# Fitting an antibody to ferrous iron transport protein A

How does an antibody cover a surface that is greasy in the middle and charged around the edges? That was the problem posed by this site on ferrous iron transport protein A, from the Terrabacteria group. Leucines, an isoleucine and a tyrosine lay across its helices, beside a strand with exposed backbone, and lysines, an arginine and an aspartate lined the rim.

The target sequence was: MILPIANTERDYVILEVAGTDKLRQYLASLGIIKGKSLRIMSQGKTGTIILVNETRLALNYDIAKLITIA

The starting antibody Fv was: VH: QVQLQQSGAELVKPGASVKISCKASGVNLDYDTINWVKQRPGKGLEWIGQIAVILDKTNYNGKFKGKATLTADKSSSTAYMQLSSLSSEDSAVYFCARERLFVLLGAMDYWGQGTSVTVSS VL: DIQMTQTTSSLSASLGDRVTISCRASQDIDKRLNWYQQKPDGTVKLLIYYASDLASGVPSRFSGSGSGTDYSLTISNLEQEDIATYFCQQSADYPYTFGGGTKLEIK

Every structure and binding outcome here was a computational prediction, not a measurement. A script chose the mutations, applying each step to the best design so far, the parent sequence. Numbering runs sequentially along each chain. Antibody residues are labelled heavy or light, and their contact partners belong to the target.

## The helical face and its rim

The first step combined heavy I54F, heavy F102M and light R32T. Heavy I54, in CDR-H2, had rested on K22 and L23. Heavy F102, in CDR-H3, had sat among L23, Y26, L27, L30, L59 and I63, pairing its backbone with A58. Light R32, in CDR-L1, had hydrogen-bonded to S42 and T46 and leaned on I49.

For this trio, the model expected binding to hold, so the parent sequence stayed. Heavy F54 kept only L23 and light T32 lost steady contact, but heavy M102 retained the backbone pairing and most of the packing. Methionine, flexible and nonpolar, plausibly stood in for the ring.

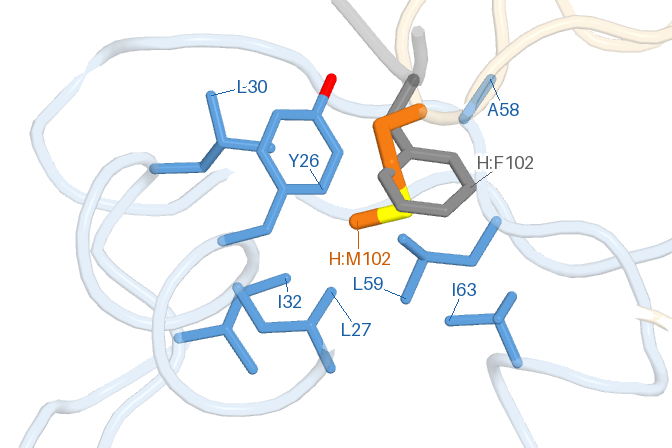
Heavy F102M near Y26, L27, L30, L59 and I63, with the old side chain gray, the new one orange and target residues blue. Dashes in these pictures mark polar contacts in a single prediction; only those that persist from model to model count as bonds in the text.

Step two was heavy L101F, at a CDR-H3 leucine whose backbone had hydrogen-bonded to Y26. Next to the parent sequence, the variant was predicted to bind about equally well and was set aside. The phenylalanine lay against N60 and I63 while the hydrogen bond disappeared, perhaps an even trade.

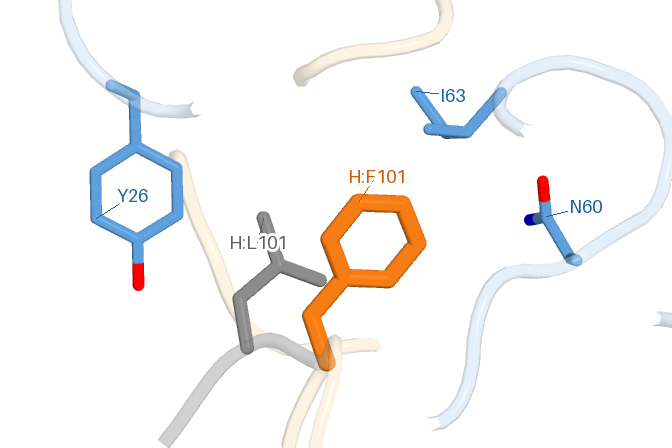
Heavy L101F with target Y26, N60 and I63.

Step three paired heavy R100S with light D93S. The arginine had no steady partner, whereas the CDR-L3 aspartate formed a salt bridge with K45. The pair was predicted to leave binding essentially unchanged, and the parent sequence stood. Heavy S100 also stayed clear of the target, and light S93 only grazed K45 and T46. An exposed salt bridge may have been worth little, or a new hydrogen bond from light Y94 to N60 may have compensated.

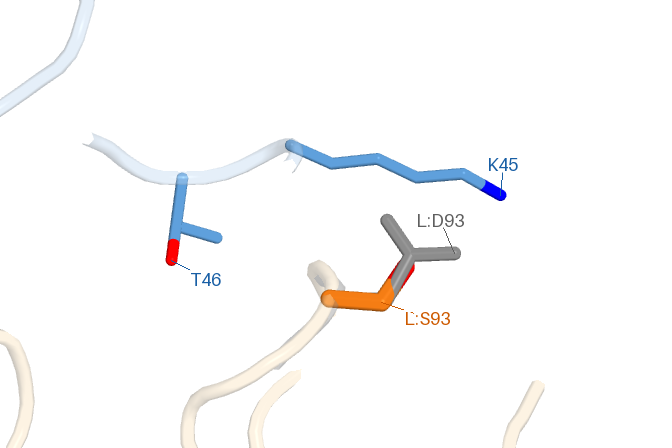
Light D93S beside K45 and T46, with the old binder overlaid on the new pose.

## The light chain over the strands

Step four, light Y50F, removed the hydroxyl from a CDR-L2 ring lying on I49 and R56. The model expected binding to rise, and this became the parent sequence. The phenylalanine touched the same residues, while light R32 lost its hydrogen bond to T46. The ring apparently sufficed for packing, but the contacts did not explain the gain.

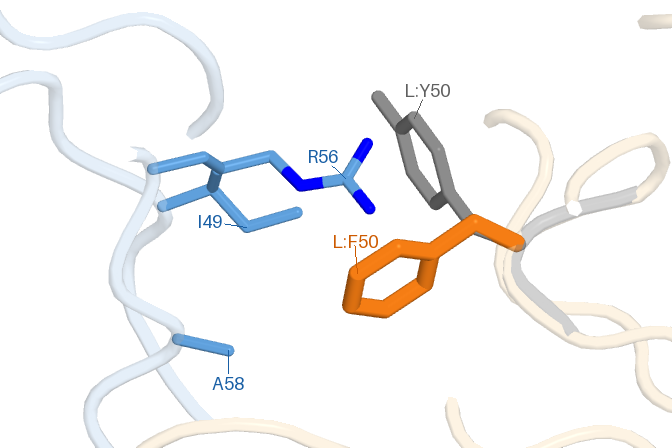
Light Y50F near I49, R56 and A58, with the old binder overlaid on the new pose.

Step five brought heavy I54E, light F50Q and light Y94L. In the new parent sequence, these positions had touched L23, the I49 and R56 pair, and T46, respectively. This variant was predicted to bind far worse and was dropped. Heavy E54 hydrogen-bonded to T20 instead of covering L23, light Q50 scarcely reached I49, and light L94 stayed on T46. Replacing nonpolar packing with polar groups was the likely cost, though no single mutation could be blamed.

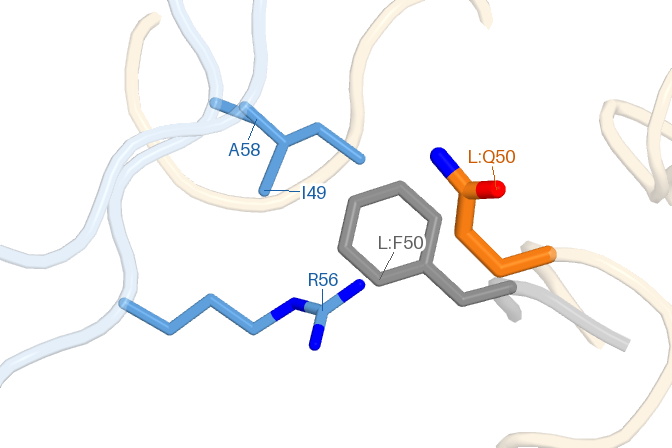
Light F50Q with target I49, R56 and A58.

Step six was light A92S, at a CDR-L3 alanine that only brushed K45 and T46. It was predicted to leave the antibody much the same binder and was not kept. The serine made equally faint contact, so its hydroxyl seemed to find no use.

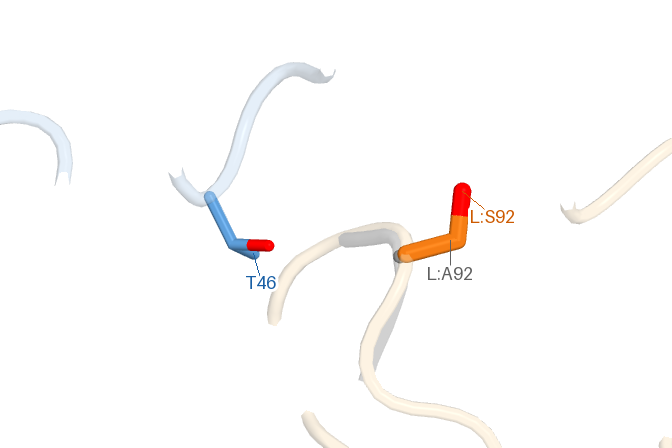
Light A92S beside target T46.

Step seven tried light R32Y. The arginine now hydrogen-bonded to S42 and the backbone of G47, and packed against I49. The model expected binding to fall, so the arginine stayed. Tyrosine preserved the S42 and I49 contacts but missed G47, and light F50 slipped off R56. This ring may have fitted poorly enough to disturb its neighbour.

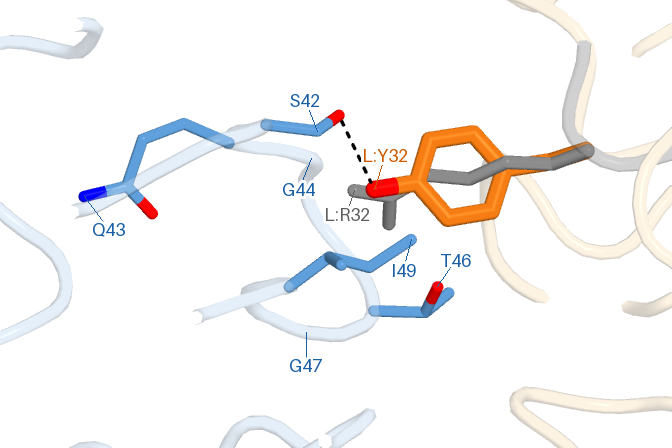
Light R32Y near S42, T46, G47 and I49.

## CDR-H3 and the surrounding light-chain contacts

Step eight was heavy L104M, where the leucine had hardly touched A58. Beside the parent sequence, the variant was predicted to bind about as well and was not adopted. Methionine was just as marginal, as one might expect for a conservative swap at the fringe.

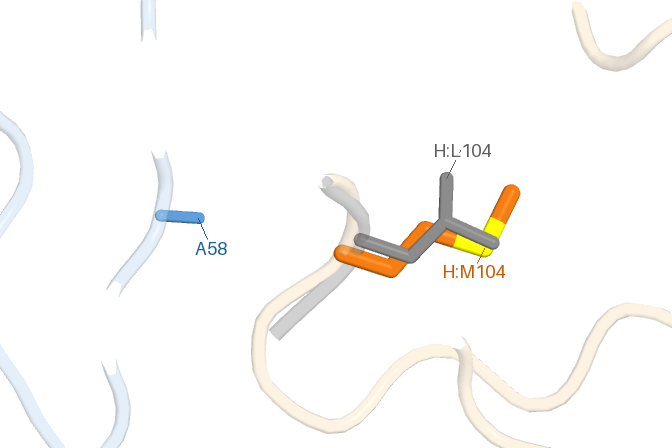
Heavy L104M beside target A58.

Step nine joined heavy F102S with light Y94G. The phenylalanine had filled the patch of Y26, L27, L30, L59 and I63 while pairing with the A58 backbone, and the tyrosine had covered T46. Together the mutations were predicted to make a poorer binder, and they were discarded. Both small replacements merely skimmed the target, and the backbone pairing was gone. Heavy I54 and L101 picked up contacts, but probably too little to replace the missing rings.

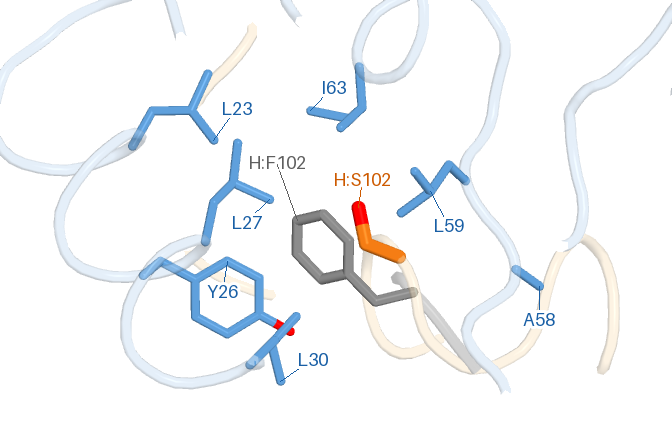
Heavy F102S among Y26, L27, L30, A58, L59 and I63.

Step ten combined light R32K, Y49F and Y96W. Light R32 had engaged S42, G47 and I49, while framework Y49 had just brushed R56 and CDR-L3 Y96 had just brushed T46. The model expected binding to fall, leaving the parent sequence in place. Lysine held only S42, light F49 remained peripheral, and light W96 settled on T46. Keeping the positive charge at light 32 did not preserve its contacts, although the loss could have come from any of these mutations.

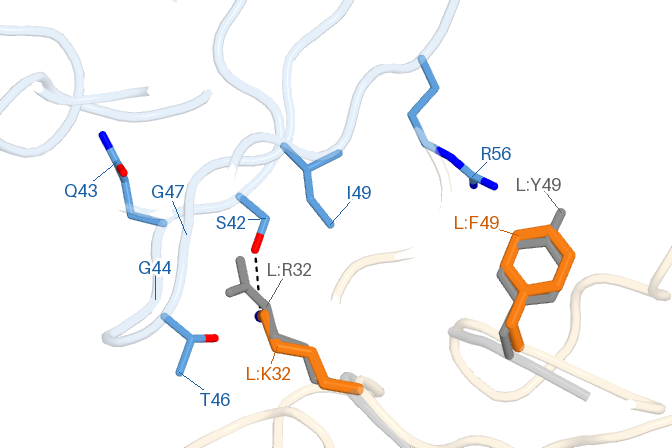
Light R32K and Y49F near S42, G47, I49 and R56.

Step eleven was heavy F102V, heavy L104V and light R32P, changing the ring in the hydrophobic patch, the leucine near A58 and the arginine over S42 and G47. This variant was predicted to bind worse than the parent sequence and was rejected. Heavy V102 reached Y26, L30 and L59 but lost L27, I63 and the backbone pairing, and heavy V104 remained marginal. Light P32 had no steady partner, and light D30 let go of S42. Thinner contact from both chains was the likely explanation.

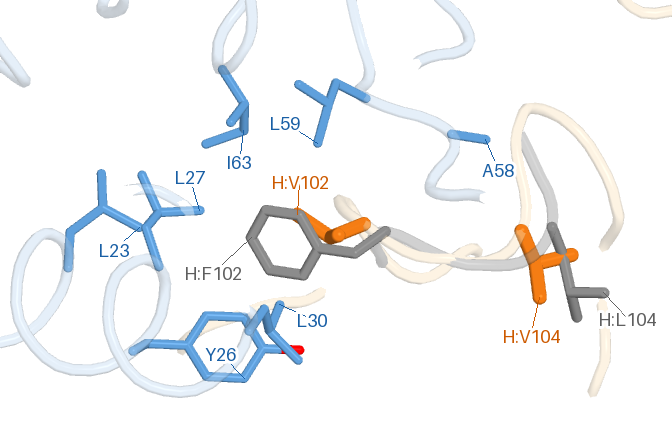
Heavy F102V and L104V near Y26, L30, A58 and L59.

Step twelve made heavy K57Y, heavy F102D and light Y94Q. The CDR-H2 lysine had formed a salt bridge with D62, the phenylalanine had occupied the hydrophobic patch, and the tyrosine had rested on T46. The set was predicted to leave a far poorer binder and went no further. Heavy Y57 touched D62 without a salt bridge, and light Q94 hardly reached T46. Heavy D102 kept the backbone pairing and hydrogen-bonded to Y26, but placed a carboxylate against L30. Stripping water from that charge was probably expensive, on top of the other losses.

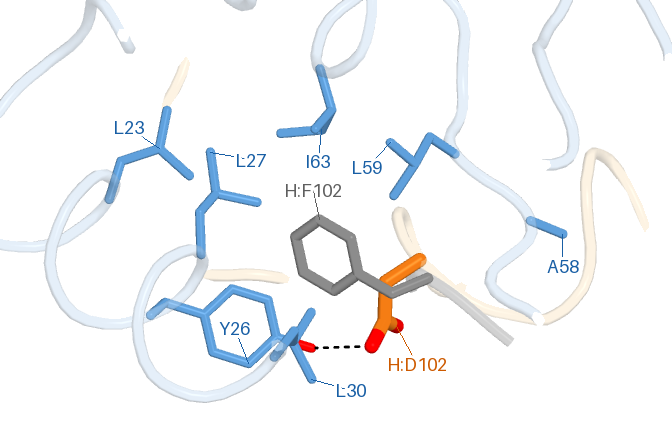
Heavy F102D among Y26, L27, L30, A58, L59 and I63.

## The heavy-chain loops along the helices

Step thirteen was heavy Y31F, at a CDR-H1 tyrosine packed against Y26. The model expected binding to hold, and the tyrosine was retained. Phenylalanine made the same contact, suggesting that the hydroxyl contributed little.

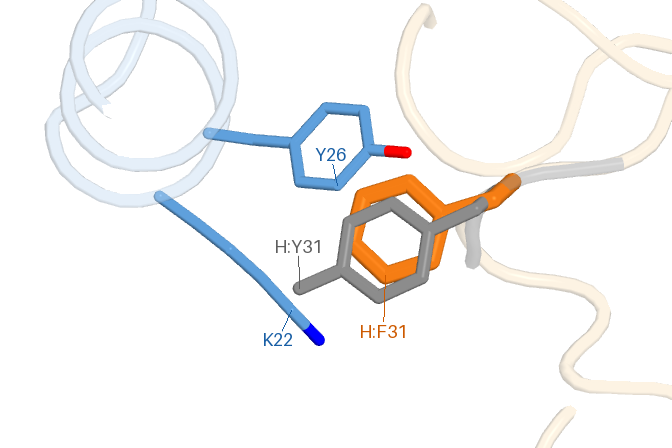
Heavy Y31F with target K22 and Y26.

Step fourteen was heavy L55D, at the CDR-H2 leucine covering I63. Next to the parent sequence, this variant was predicted to bind far worse and was dropped. The aspartate made no steady contact, and CDR-H3 contacts shifted, with heavy L105 leaving G47 and N60. This lone mutation suggested that I63 needed a nonpolar partner here, and repulsion from nearby D62 may have added to the penalty.

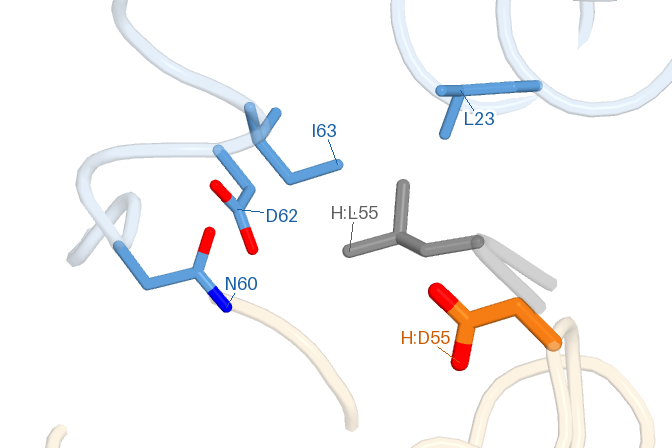
Heavy L55D near L23, N60, D62 and I63.

Step fifteen combined heavy F102A, heavy V103F and light F50Y. Heavy F102 had filled the hydrophobic patch, heavy V103 had only grazed A58, and light F50 had lain on I49 and R56. The combination was predicted to make a better binder, and it became the parent sequence.

Heavy A102 gave up the side-chain packing but kept the backbone pairing with A58, while heavy F103 reached L30 and L57. The restored light Y50 kept the same partners. Heavy Y31 and I54 gained K22, and the heavy L101 backbone bonded to Y26. Shrinking heavy 102 had accompanied predicted losses earlier, so the neighbouring ring plausibly compensated, although these mutations were not separated.

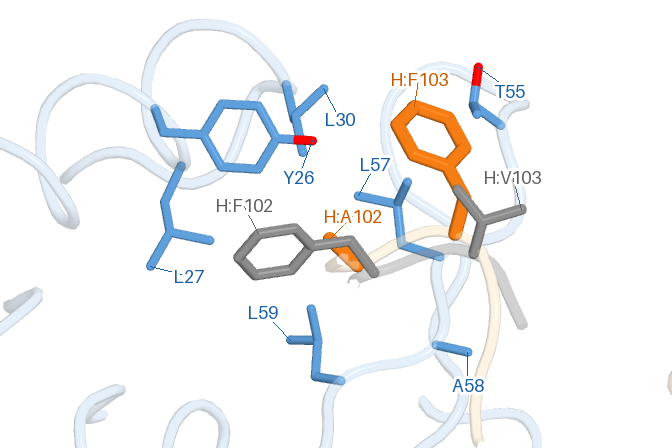
Heavy F102A and V103F near Y26, L30, L57, A58 and L59.

Step sixteen brought heavy Y31S, L55N and L105I. The tyrosine had covered K22 and Y26, heavy L55 had covered I63, and heavy L105 had lain along T46, G47 and N60. The model expected binding to fall steeply, and the parent sequence stayed. Serine kept only Y26, asparagine lost steady contact, and isoleucine exchanged N60 for A58 and L59. A polar residue at heavy 55 had again left I63, making it a suspect even without a charge, though the other mutations may have contributed.

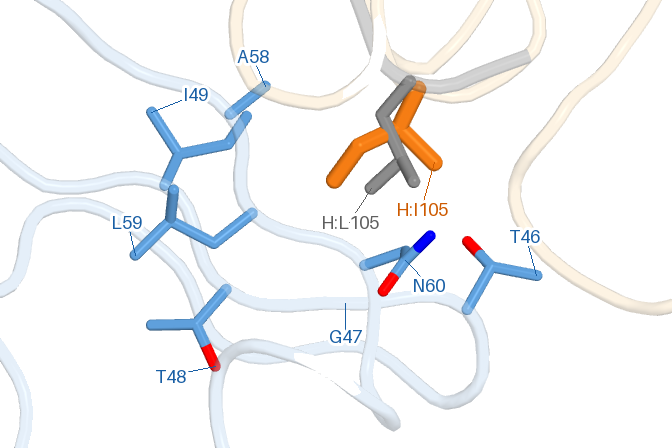
Heavy L105I near T46, G47, A58, L59 and N60.

## Around D62 and S42

Step seventeen paired heavy A52I with heavy L104M. The CDR-H2 alanine had made no steady contact, and the leucine had only brushed A58. The variant was predicted to bind better, and it became the parent sequence. Heavy I52 packed against D62, as did heavy L55, while heavy N59 hydrogen-bonded to D62 and light Y94 to N60. Heavy M104 remained marginal. Since that methionine had been predicted to be neutral on an earlier parent sequence, the isoleucine was the likelier contributor, perhaps by filling a gap and settling its neighbours.

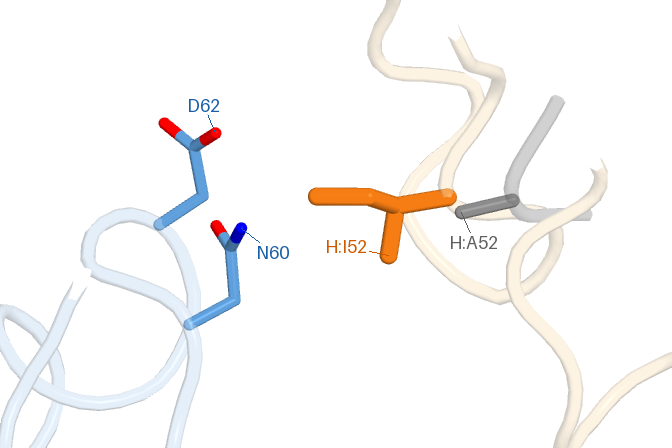
Heavy A52I with target N60 and D62.

Step eighteen was light R32W, at the arginine engaging S42, G47 and I49. It was predicted to leave binding about unchanged and was not kept. Tryptophan hydrogen-bonded to S42 and spread across S42, Q43, G44, T46, G47 and I49, and light A92 paired with the K45 backbone. That broader cover may have offset the lost G47 hydrogen bond, in a way that tyrosine had not.

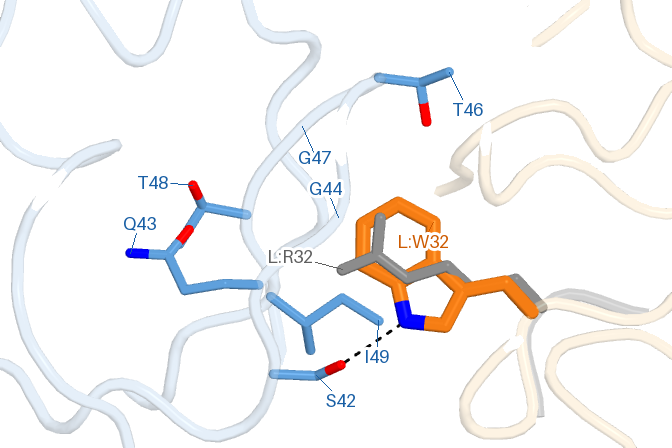
Light R32W near S42, Q43, G44, T46, G47 and I49.

## The whole interface

The best design overall came from step seventeen: VH: QVQLQQSGAELVKPGASVKISCKASGVNLDYDTINWVKQRPGKGLEWIGQIIVILDKTNYNGKFKGKATLTADKSSSTAYMQLSSLSSEDSAVYFCARERLAFMLGAMDYWGQGTSVTVSS VL: DIQMTQTTSSLSASLGDRVTISCRASQDIDKRLNWYQQKPDGTVKLLIYYASDLASGVPSRFSGSGSGTDYSLTISNLEQEDIATYFCQQSADYPYTFGGGTKLEIK

It carried heavy A52I, F102A, V103F and L104M, with the light chain back at its starting sequence. It was predicted to bind far better than the starting antibody, and the model was confident in its interface.

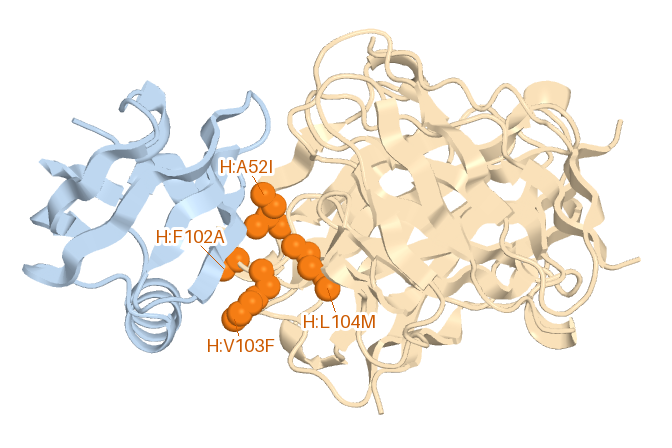
The final complex, with the target pale blue, the binder pale orange and side chains that differ from the start as orange spheres.

So what did this target want? The predictions favored nonpolar cover for its hydrophobic face: leucine at heavy 55 on I63, isoleucine at heavy 54 near L23, and a ring at heavy 31 against Y26. In CDR-H3, they favored backbone pairing between heavy 102 and A58, with a large nonpolar side chain reaching L30. That side chain could sit at heavy 102 or, as in the best design, at heavy 103 beside an alanine.

At the rim, the favored arrangement surrounded D62 with packing from heavy I52, a salt bridge from heavy K57 and a hydrogen bond from heavy N59. An aromatic ring at light 50 suited I49 and R56, and arginine or tryptophan at light 32 suited the stretch around S42. Light 92, light 93 and heavy 104 appeared more forgiving.

The predictions argued most clearly against aspartate at heavy 55, and also against tyrosine at light 32. With less certainty, because the mutations came in groups, they disfavored polar residues at heavy 54, heavy 55, heavy 102 and light 50, and shrinking heavy 102 without supplying bulk next door.